Researcher: The target is cytochrome b-c1 complex subunit 7 from Oomycota.

Target sequence: MVLGQIAKLYQKSVAKQLRQLGLRYDDALVETAEVQRAVHWLNRDQSLARTRRLSRAADLSFKRAYLPEEIQNIQEPFNFYLQDKVAEATELADERNKLTKW

Starting minibinder: SLVERLKRLVVSIADRILELVPEERKPLVRRYRSRIVRLVGEIKDEGDIERVIRELERLKEEVRDVAPLIILVALDVIVGQILIIILRRNNQ

Here is the predicted structure of the unmutated complex.
């Protein structure tokens, strides 16, 4: 087994790579209307920090360099700082019942 | 649909990378975006998923030493999201 174990391996790989670049998972979320609204709800300090993380990661990415290990170890790749706001935005967008086809 | 959600994921990740990179680097990001969108678009049913993941892994190995590191992260994020979406549908 199987899909769950494989997904966990990919999560671990993602976490490692996010630490190497100083990113959080929520920095890379799909820019749906709900995510865009959640990003708009960030306070100034969170918004600036997010911008700085993205800029640093872009620079590291093209240089093919990693953060120093000391800095990697204090990163919080799974600090899901957008999730409460995304959930709130999603509730406001959802009406009664979702119609899901596939 | 599943495929449309995955395509939007790839486009969104690529668009964020494009916002942050110098103009001379943007064509490279667009090339990887196009290849990944095409691979995701080959998913027609559950039988295609395993094959598409294998092709994404092959792409990752092909570009491991030359692609910007954020592209390698994006590939793993995309595969992980494919698996999570499938697991959620199967768990109901």
């Amino acid at each position: 087994m199987v899909l769950g174990q494989i997904a966990k391996l990919y999560q671990k790989s993602v976490a490692k790579q996010l630490r190497q670049l100083g990113l959080r998972y929520d920095d890379a979320l799909v820019e749906t209307a709900e995510v865009q609204r959640a990003v708009h709800w960030l306070n100034r300090d969170q918004s600036l920090a997010r911008t700085r993380r993205l800029s640093r990661a872009a620079d590291l990415s093209f240089k093919r360099a990693y953060l120093p290990e000391e800095i990697q170890n204090i990163q919080e790749p799974f600090n899901f700082y957008l999730q409460d706001k995304v959930a709130e935005a999603t509730e406001l967008a959802d009406e009664r019942n979702k119609l899901t086809k596939w | 649909s599943l495929v449309e959600r995955l395509k939007r994921l790839v486009v969104s990740i690529a668009d964020r990378i494009l916002e942050l990179v110098p103009e001379e680097r943007k064509p490279l990001v667009r090339r990887y975006r196009s290849r990944i969108v095409r691979l995701v678009g080959e998913i027609k049913d559950e039988g295609d998923i395993e094959r598409v993941i294998r092709e994404l892994e092959r792409l990752k190995e092909e570009v491991r030493d030359v692609a910007p590191l954020i592209i390698l992260v994006a590939l793993d994020v995309i595969v992980g999201q494919i698996l999570i979406i499938i697991l959620r549908r199967n768990n109901q």

Every structure and outcome here is a computed prediction, and none is measured.

What happens if the binder takes Ser1 to Glu, Leu72 to Ser and Ile84 to His?

Modeller: That variant ranks far worse, with no reliable placement on the target. Leu72 and Ile84 only graze target Gln17 and Gln11, and Ser1 has no steady partner, so lost contacts explain little.

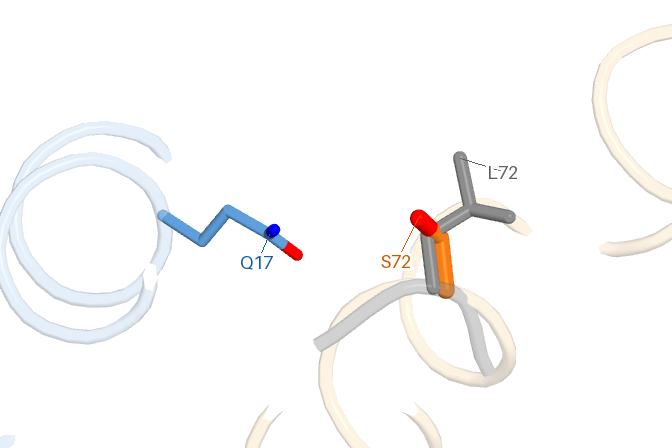
Leu72 to Ser beside target Gln17, with the old side chain gray, the new one orange and the target blue. Dashes in these pictures mark polar contacts in a single prediction; some don't hold up in repeat predictions, and the text doesn't count them.

Researcher: And Val21 to Ile with Leu83 to His?

Modeller: The ranking is essentially unchanged, so the parent sequence stays. Ile21, in a loop, still meets target Phe62. His83, on helix 4, keeps target Ile6 and Tyr10 but loses Ala7, suggesting some tolerance there.

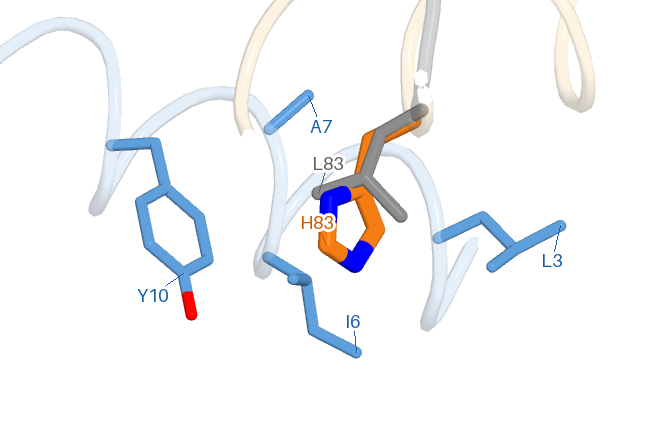
Leu83 to His near target Leu3, Ile6, Ala7 and Tyr10.

Researcher: What about Arg25 to Gln and Lys60 to Thr?

Modeller: Together they are predicted to destabilize the complex greatly, leaving its arrangement uncertain. In the parent sequence, Arg25 on helix 2 lies against target Phe62, while Lys60 skims target Ser13 and Gln17. Shorter glutamine may cover the ring less well.

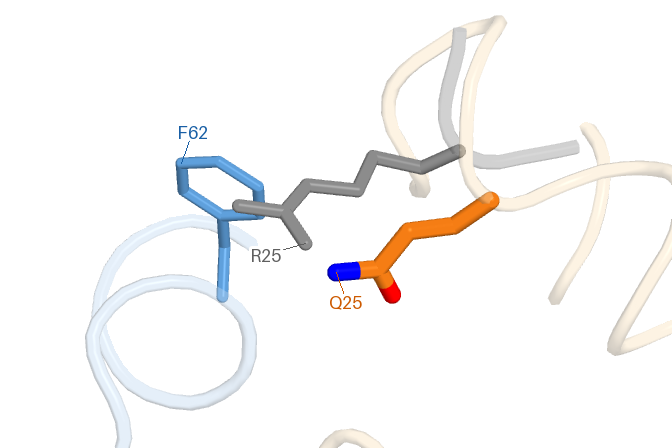
Arg25 to Gln beside target Phe62.

Researcher: Suppose Pro68 goes to Leu, Ile84 to Ala and Leu87 to Met.

Modeller: This ranks far worse and yields no dependable model. Pro68 normally rests on target Ser61 and Phe62, and Leu87 on target Leu3, while Ile84 is peripheral. Losing proline could loosen the loop before helix 4, though any of the substitutions may contribute.

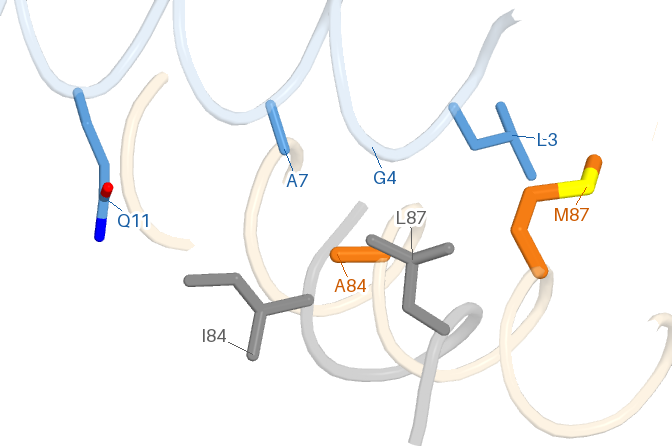
Leu87 to Met and Ile84 to Ala, overlaid on the parent's pose, near target Leu3, Gly4, Ala7 and Gln11.

Researcher: How do Val77 to Ile and Val79 to Ile fare?

Modeller: They are predicted to stabilize the complex, and this becomes the parent sequence. On helix 4, Ile77 keeps target Val14 and now reaches Tyr25, while Ile79 stays on target Tyr10. The extra carbon at each plausibly improves hydrophobic packing, although binder Leu9 and Ser12 lose contacts elsewhere.

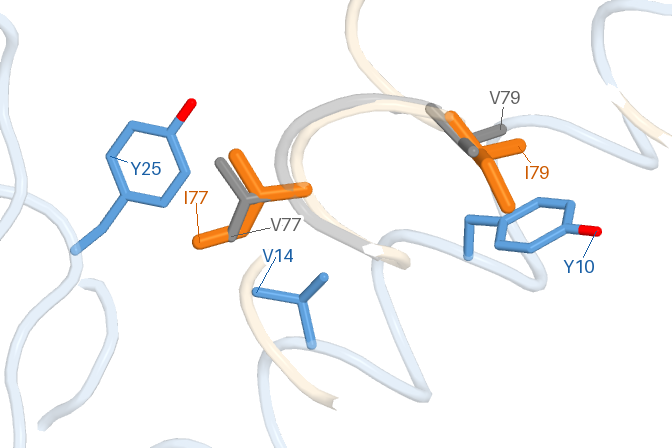
Val77 to Ile and Val79 to Ile with target Tyr10, Val14 and Tyr25.

Researcher: Next, Ile13 to Val and Leu69 to Ile?

Modeller: The pair ranks far worse. Ile69 retains leucine's packing against target Leu21, Ser61, Arg64 and Tyr66, and Val13 merely brushes target Ala28. The contacts don't account for the drop.

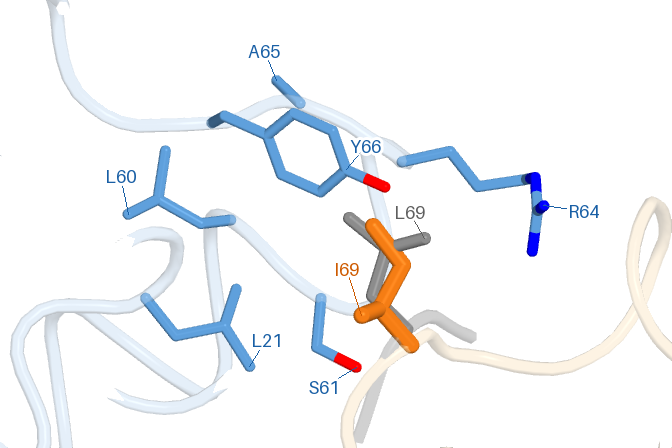
Leu69 to Ile among target Leu21, Ser61, Arg64 and Tyr66.

Researcher: What do Val21 to Arg and Ile53 to Phe do?

Modeller: They are predicted to destabilize the complex. Arg21 leaves target Phe62 for Ala58 and a salt bridge with Asp59, while position 53 stays marginal to target Tyr10. An exposed salt bridge competes with water and may offer little.

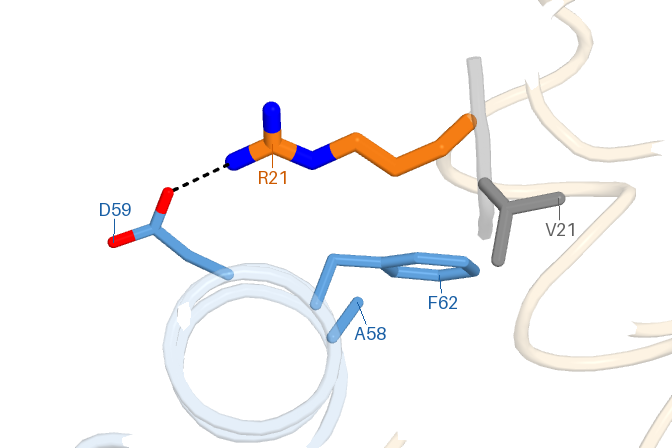
Val21 to Arg near target Ala58, Asp59 and Phe62.

Researcher: And Gly47 to Arg, Leu72 to Gly and Asp76 to Asn?

Modeller: That ranks worse. Asn76 preserves hydrogen bonds to target Ser13 and Gln17, but its packing shifts from Tyr10 to Val14. Arg47 finds no steady partner. Flexible Gly72 may weaken helix 4, and binder Asp65 and Val73 lose backbone hydrogen bonds to the target.

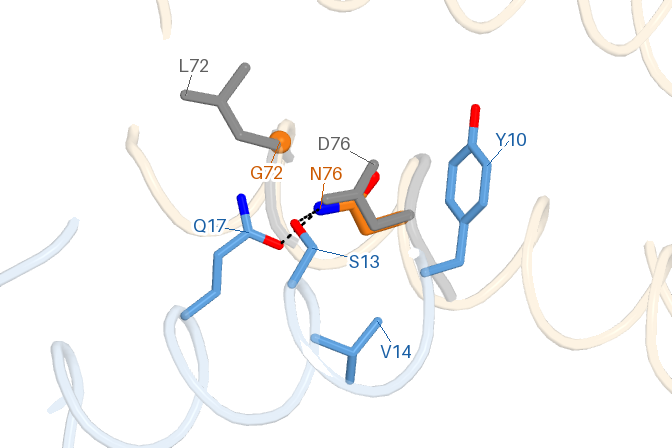
Asp76 to Asn and Leu72 to Gly with target Tyr10, Ser13, Val14 and Gln17.

Researcher: What about Leu72 to Phe with Leu83 to Phe?

Modeller: A large destabilization is predicted. Phe72 now presses on target Gln17, and Phe83 adds target Leu3 to Ile6, Ala7 and Tyr10. Binder Asp76 slips off that tyrosine, so the rings may disturb how the helix sits.

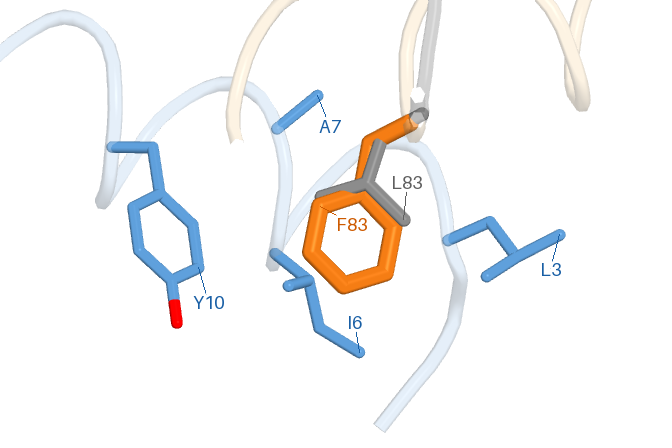
Leu83 to Phe against target Leu3, Ile6, Ala7 and Tyr10.

Researcher: Take Arg25 to Met, Ala67 to His and Pro68 to Asn.

Modeller: The variant ranks far worse, and its position on the target is unresolved. In the parent sequence, Arg25 and Pro68 both touch target Phe62, and Ala67's backbone hydrogen-bonds to target Arg64. Altering them together probably disrupts this patch.

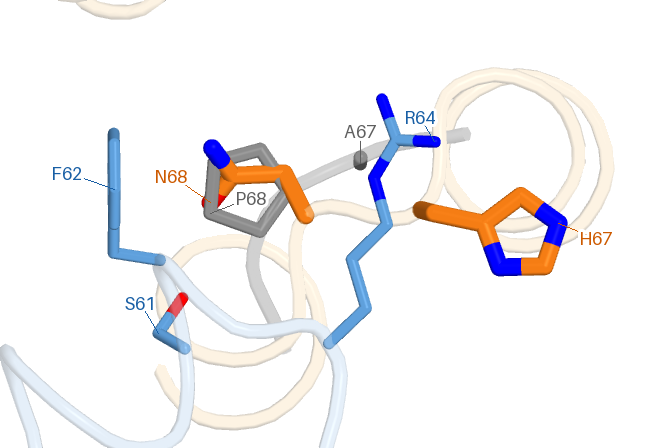
Pro68 to Asn and Ala67 to His near target Ser61, Phe62 and Arg64.

Researcher: How about Leu69 to His and Ile79 to Gly?

Modeller: These are predicted to destabilize the complex strongly. His69 keeps leucine's neighbours and adds a hydrogen bond to target Arg64's backbone. Gly79, however, scarcely reaches target Tyr10, and binder Glu57 also stops packing there. Uncovering that ring or partly burying polar histidine could be costly.

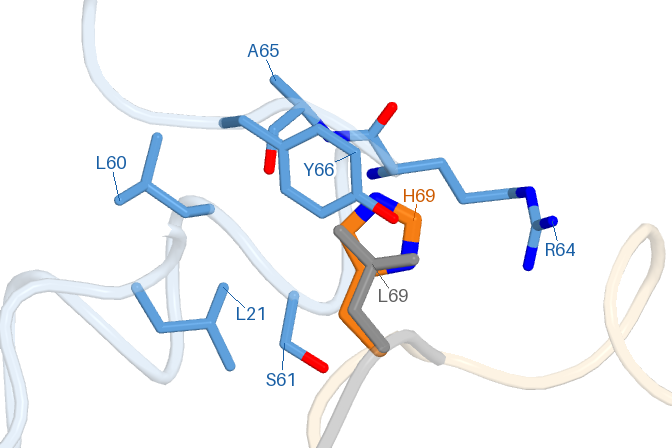
Leu69 to His among target Leu21, Ser61, Arg64 and Tyr66.

Researcher: And Arg16 to Tyr with Val21 to Ala?

Modeller: This ranks better and is the new parent sequence. On helix 1, Arg16 had a salt bridge to target Glu31 and a hydrogen bond to Asp27's backbone, but sat near positively charged target Arg50. Tyr16 trades all that for packing on target Leu54. Small Ala21 keeps target Phe62, perhaps making room for binder Ile17 and Pro22, which now touch it too.

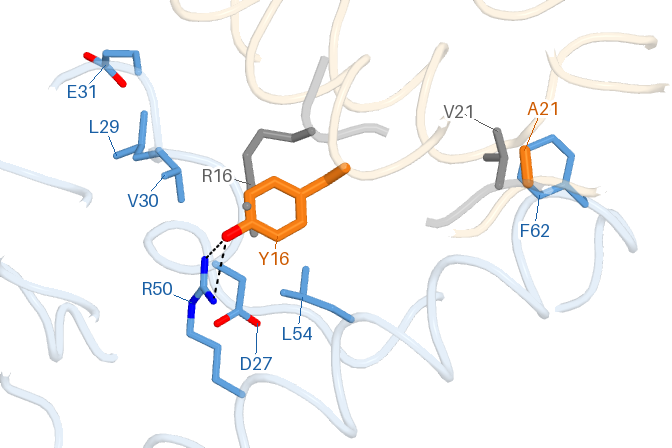
Arg16 to Tyr and Val21 to Ala with target Asp27, Glu31, Arg50, Leu54 and Phe62.

Researcher: What follows from Leu72 to Tyr and Ile77 to Val?

Modeller: A far worse ranking. Val77 still reaches target Val14 and Tyr25. Tyr72 leans on target Gln17, as phenylalanine did, while binder Val73 loses target Leu18. A ring at 72 may shift the neighbouring packing.

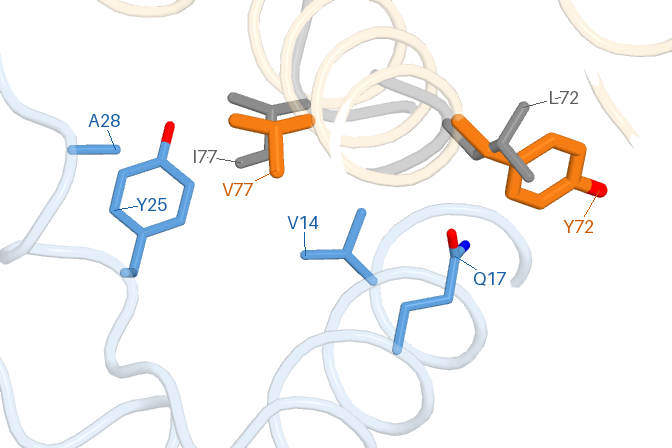
Ile77 to Val and Leu72 to Tyr near target Val14, Gln17 and Tyr25.

Researcher: Consider Ile70 to Asp, Asp76 to Ile and Ile77 to Val.

Modeller: Severe destabilization is predicted, with no trustworthy pose. Isoleucine cannot make Asp76's side-chain hydrogen bonds to target Ser13 and Gln17, and Asp70 puts a charge where Ile70 packs on target Ser61. Either could matter, alongside the shorter Val77.

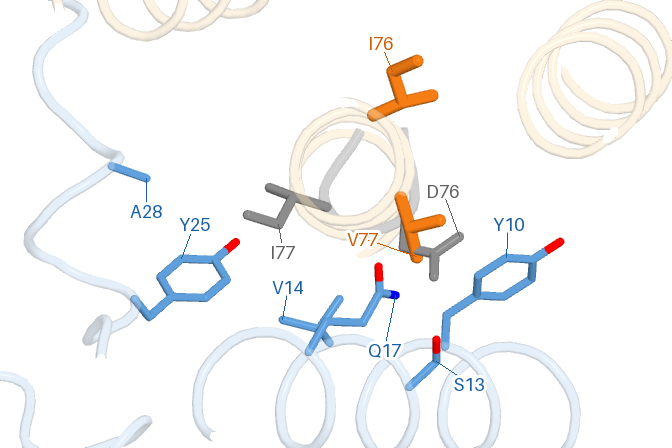
Asp76 to Ile and Ile77 to Val, overlaid on the parent's pose, near target Tyr10, Ser13, Val14, Gln17 and Tyr25.

Researcher: What of Ile13 to Val with Ile79 to Leu?

Modeller: It ranks worse. Both positions keep their target neighbours, Ala28 faintly and Tyr10 closely. Binder Ser12 and Val73 lose packing on target Glu31 and Leu18, hinting at a subtle change in fit.

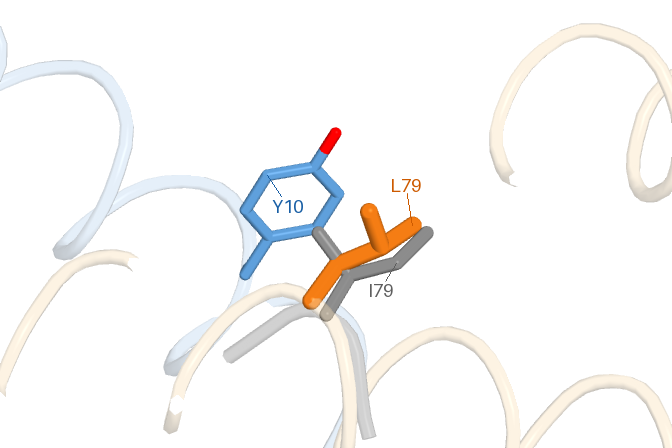
Ile79 to Leu beside target Tyr10.

Researcher: And Leu69 to Lys with Leu83 to Glu?

Modeller: The complex is predicted to be greatly destabilized and cannot be modelled with confidence. Leu69 normally nestles by target Leu21 and Tyr66, and Leu83 against target Leu3, Ile6, Ala7 and Tyr10. Charges probably pay heavily for shedding water at such hydrophobic sites.

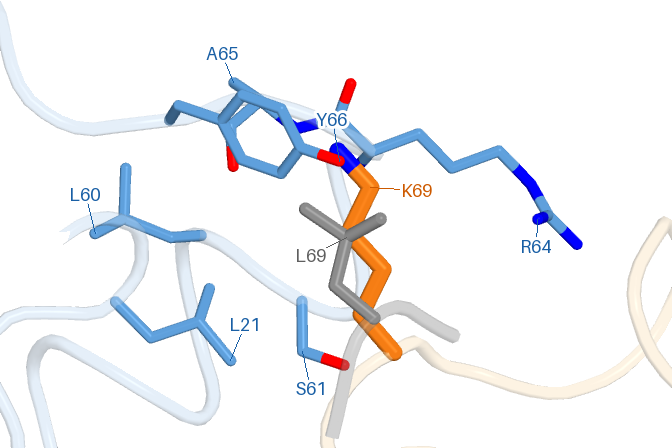
Leu69 to Lys among target Leu21, Ser61, Arg64 and Tyr66.

Researcher: How do Leu20 to Arg, Val66 to Thr and Val73 to Leu compare?

Modeller: They rank better and carry forward into the parent sequence. Leu73 reaches target Val14 while keeping Gln17 and Leu18, and binder Ile70 gains target Ala57. Arg20 still rests on target Ala58, and Thr66 remains marginal to target Arg64. Fuller packing at 73 is a plausible cause, though it isn't isolated.

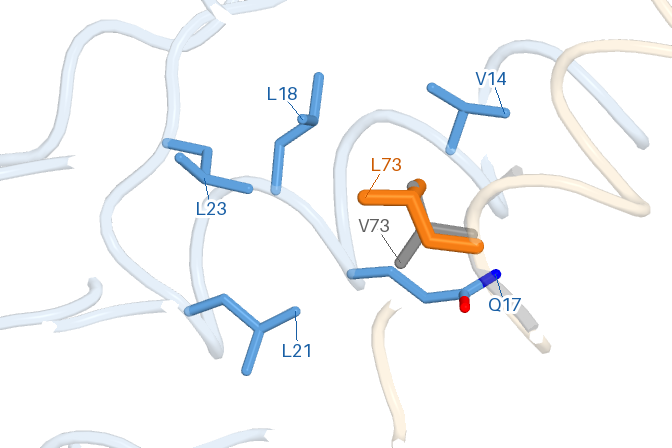
Val73 to Leu with target Val14, Gln17 and Leu18.

Researcher: What about Pro22 to Gln and Gly80 to Ile?

Modeller: That ranks far worse. Gln22 gives up proline's contact with target Phe62. Where glycine hardly met target Tyr10, Ile80 packs on it and Gln11, but may wedge the helices apart, since binder Ile70 and Leu83 lose target Ala57 and Leu3.

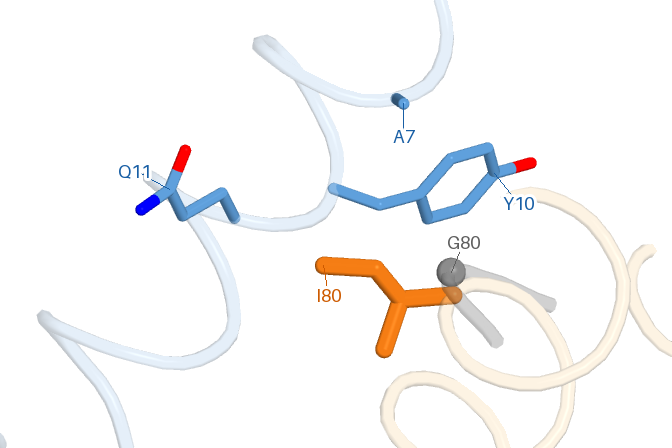
Gly80 to Ile near target Ala7, Tyr10 and Gln11.

Researcher: Which design is best overall?

Modeller: The one combining Tyr16, Arg20, Ala21, Thr66, Leu73, Ile77 and Ile79. It ranks far better than the start, with a confidently predicted interface.

Final sequence: SLVERLKRLVVSIADYILERAPEERKPLVRRYRSRIVRLVGEIKDEGDIERVIRELERLKEEVRDTAPLIILLALDIIIGQILIIILRRNNQ

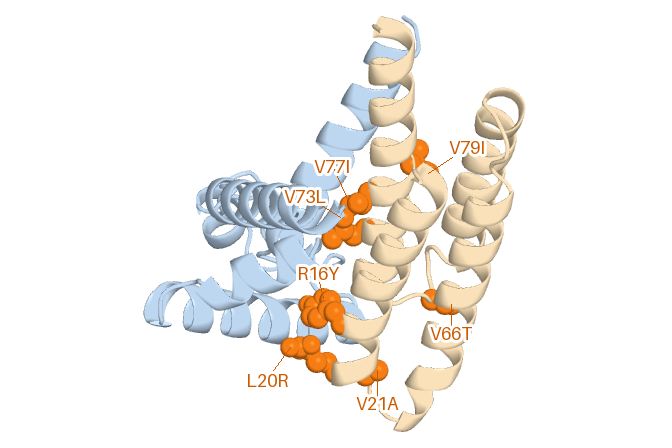
The final complex, with the target pale blue, the binder pale orange and substituted side chains as orange spheres.

Researcher: So what does this target want from a binder?

Modeller: The predictions favor an aliphatic face on binder helix 4, though substitutions always come in groups, so individual preferences are inferred. Leu69 sits between target Leu21 and Tyr66, Leu73 and Ile77 cover target Val14, Leu18 and Tyr25, and Ile79, Leu83 and Leu87 span target Tyr10 to Leu3. Among them, Asp76 supplies hydrogen bonds to target Ser13 and Gln17.

Around target Phe62, they favor small Ala21 with Pro22, Arg25 and Pro68, next to a binder loop whose backbone bonds to target Arg64. Uncharged, aromatic Tyr16 suits target Leu54.

They disfavor variants with charges at binder positions 69, 70 or 83, rings at 72, bulk at 80, glycine at 72 or 79, or those prolines replaced. Added contacts alone do not ensure better predicted binding.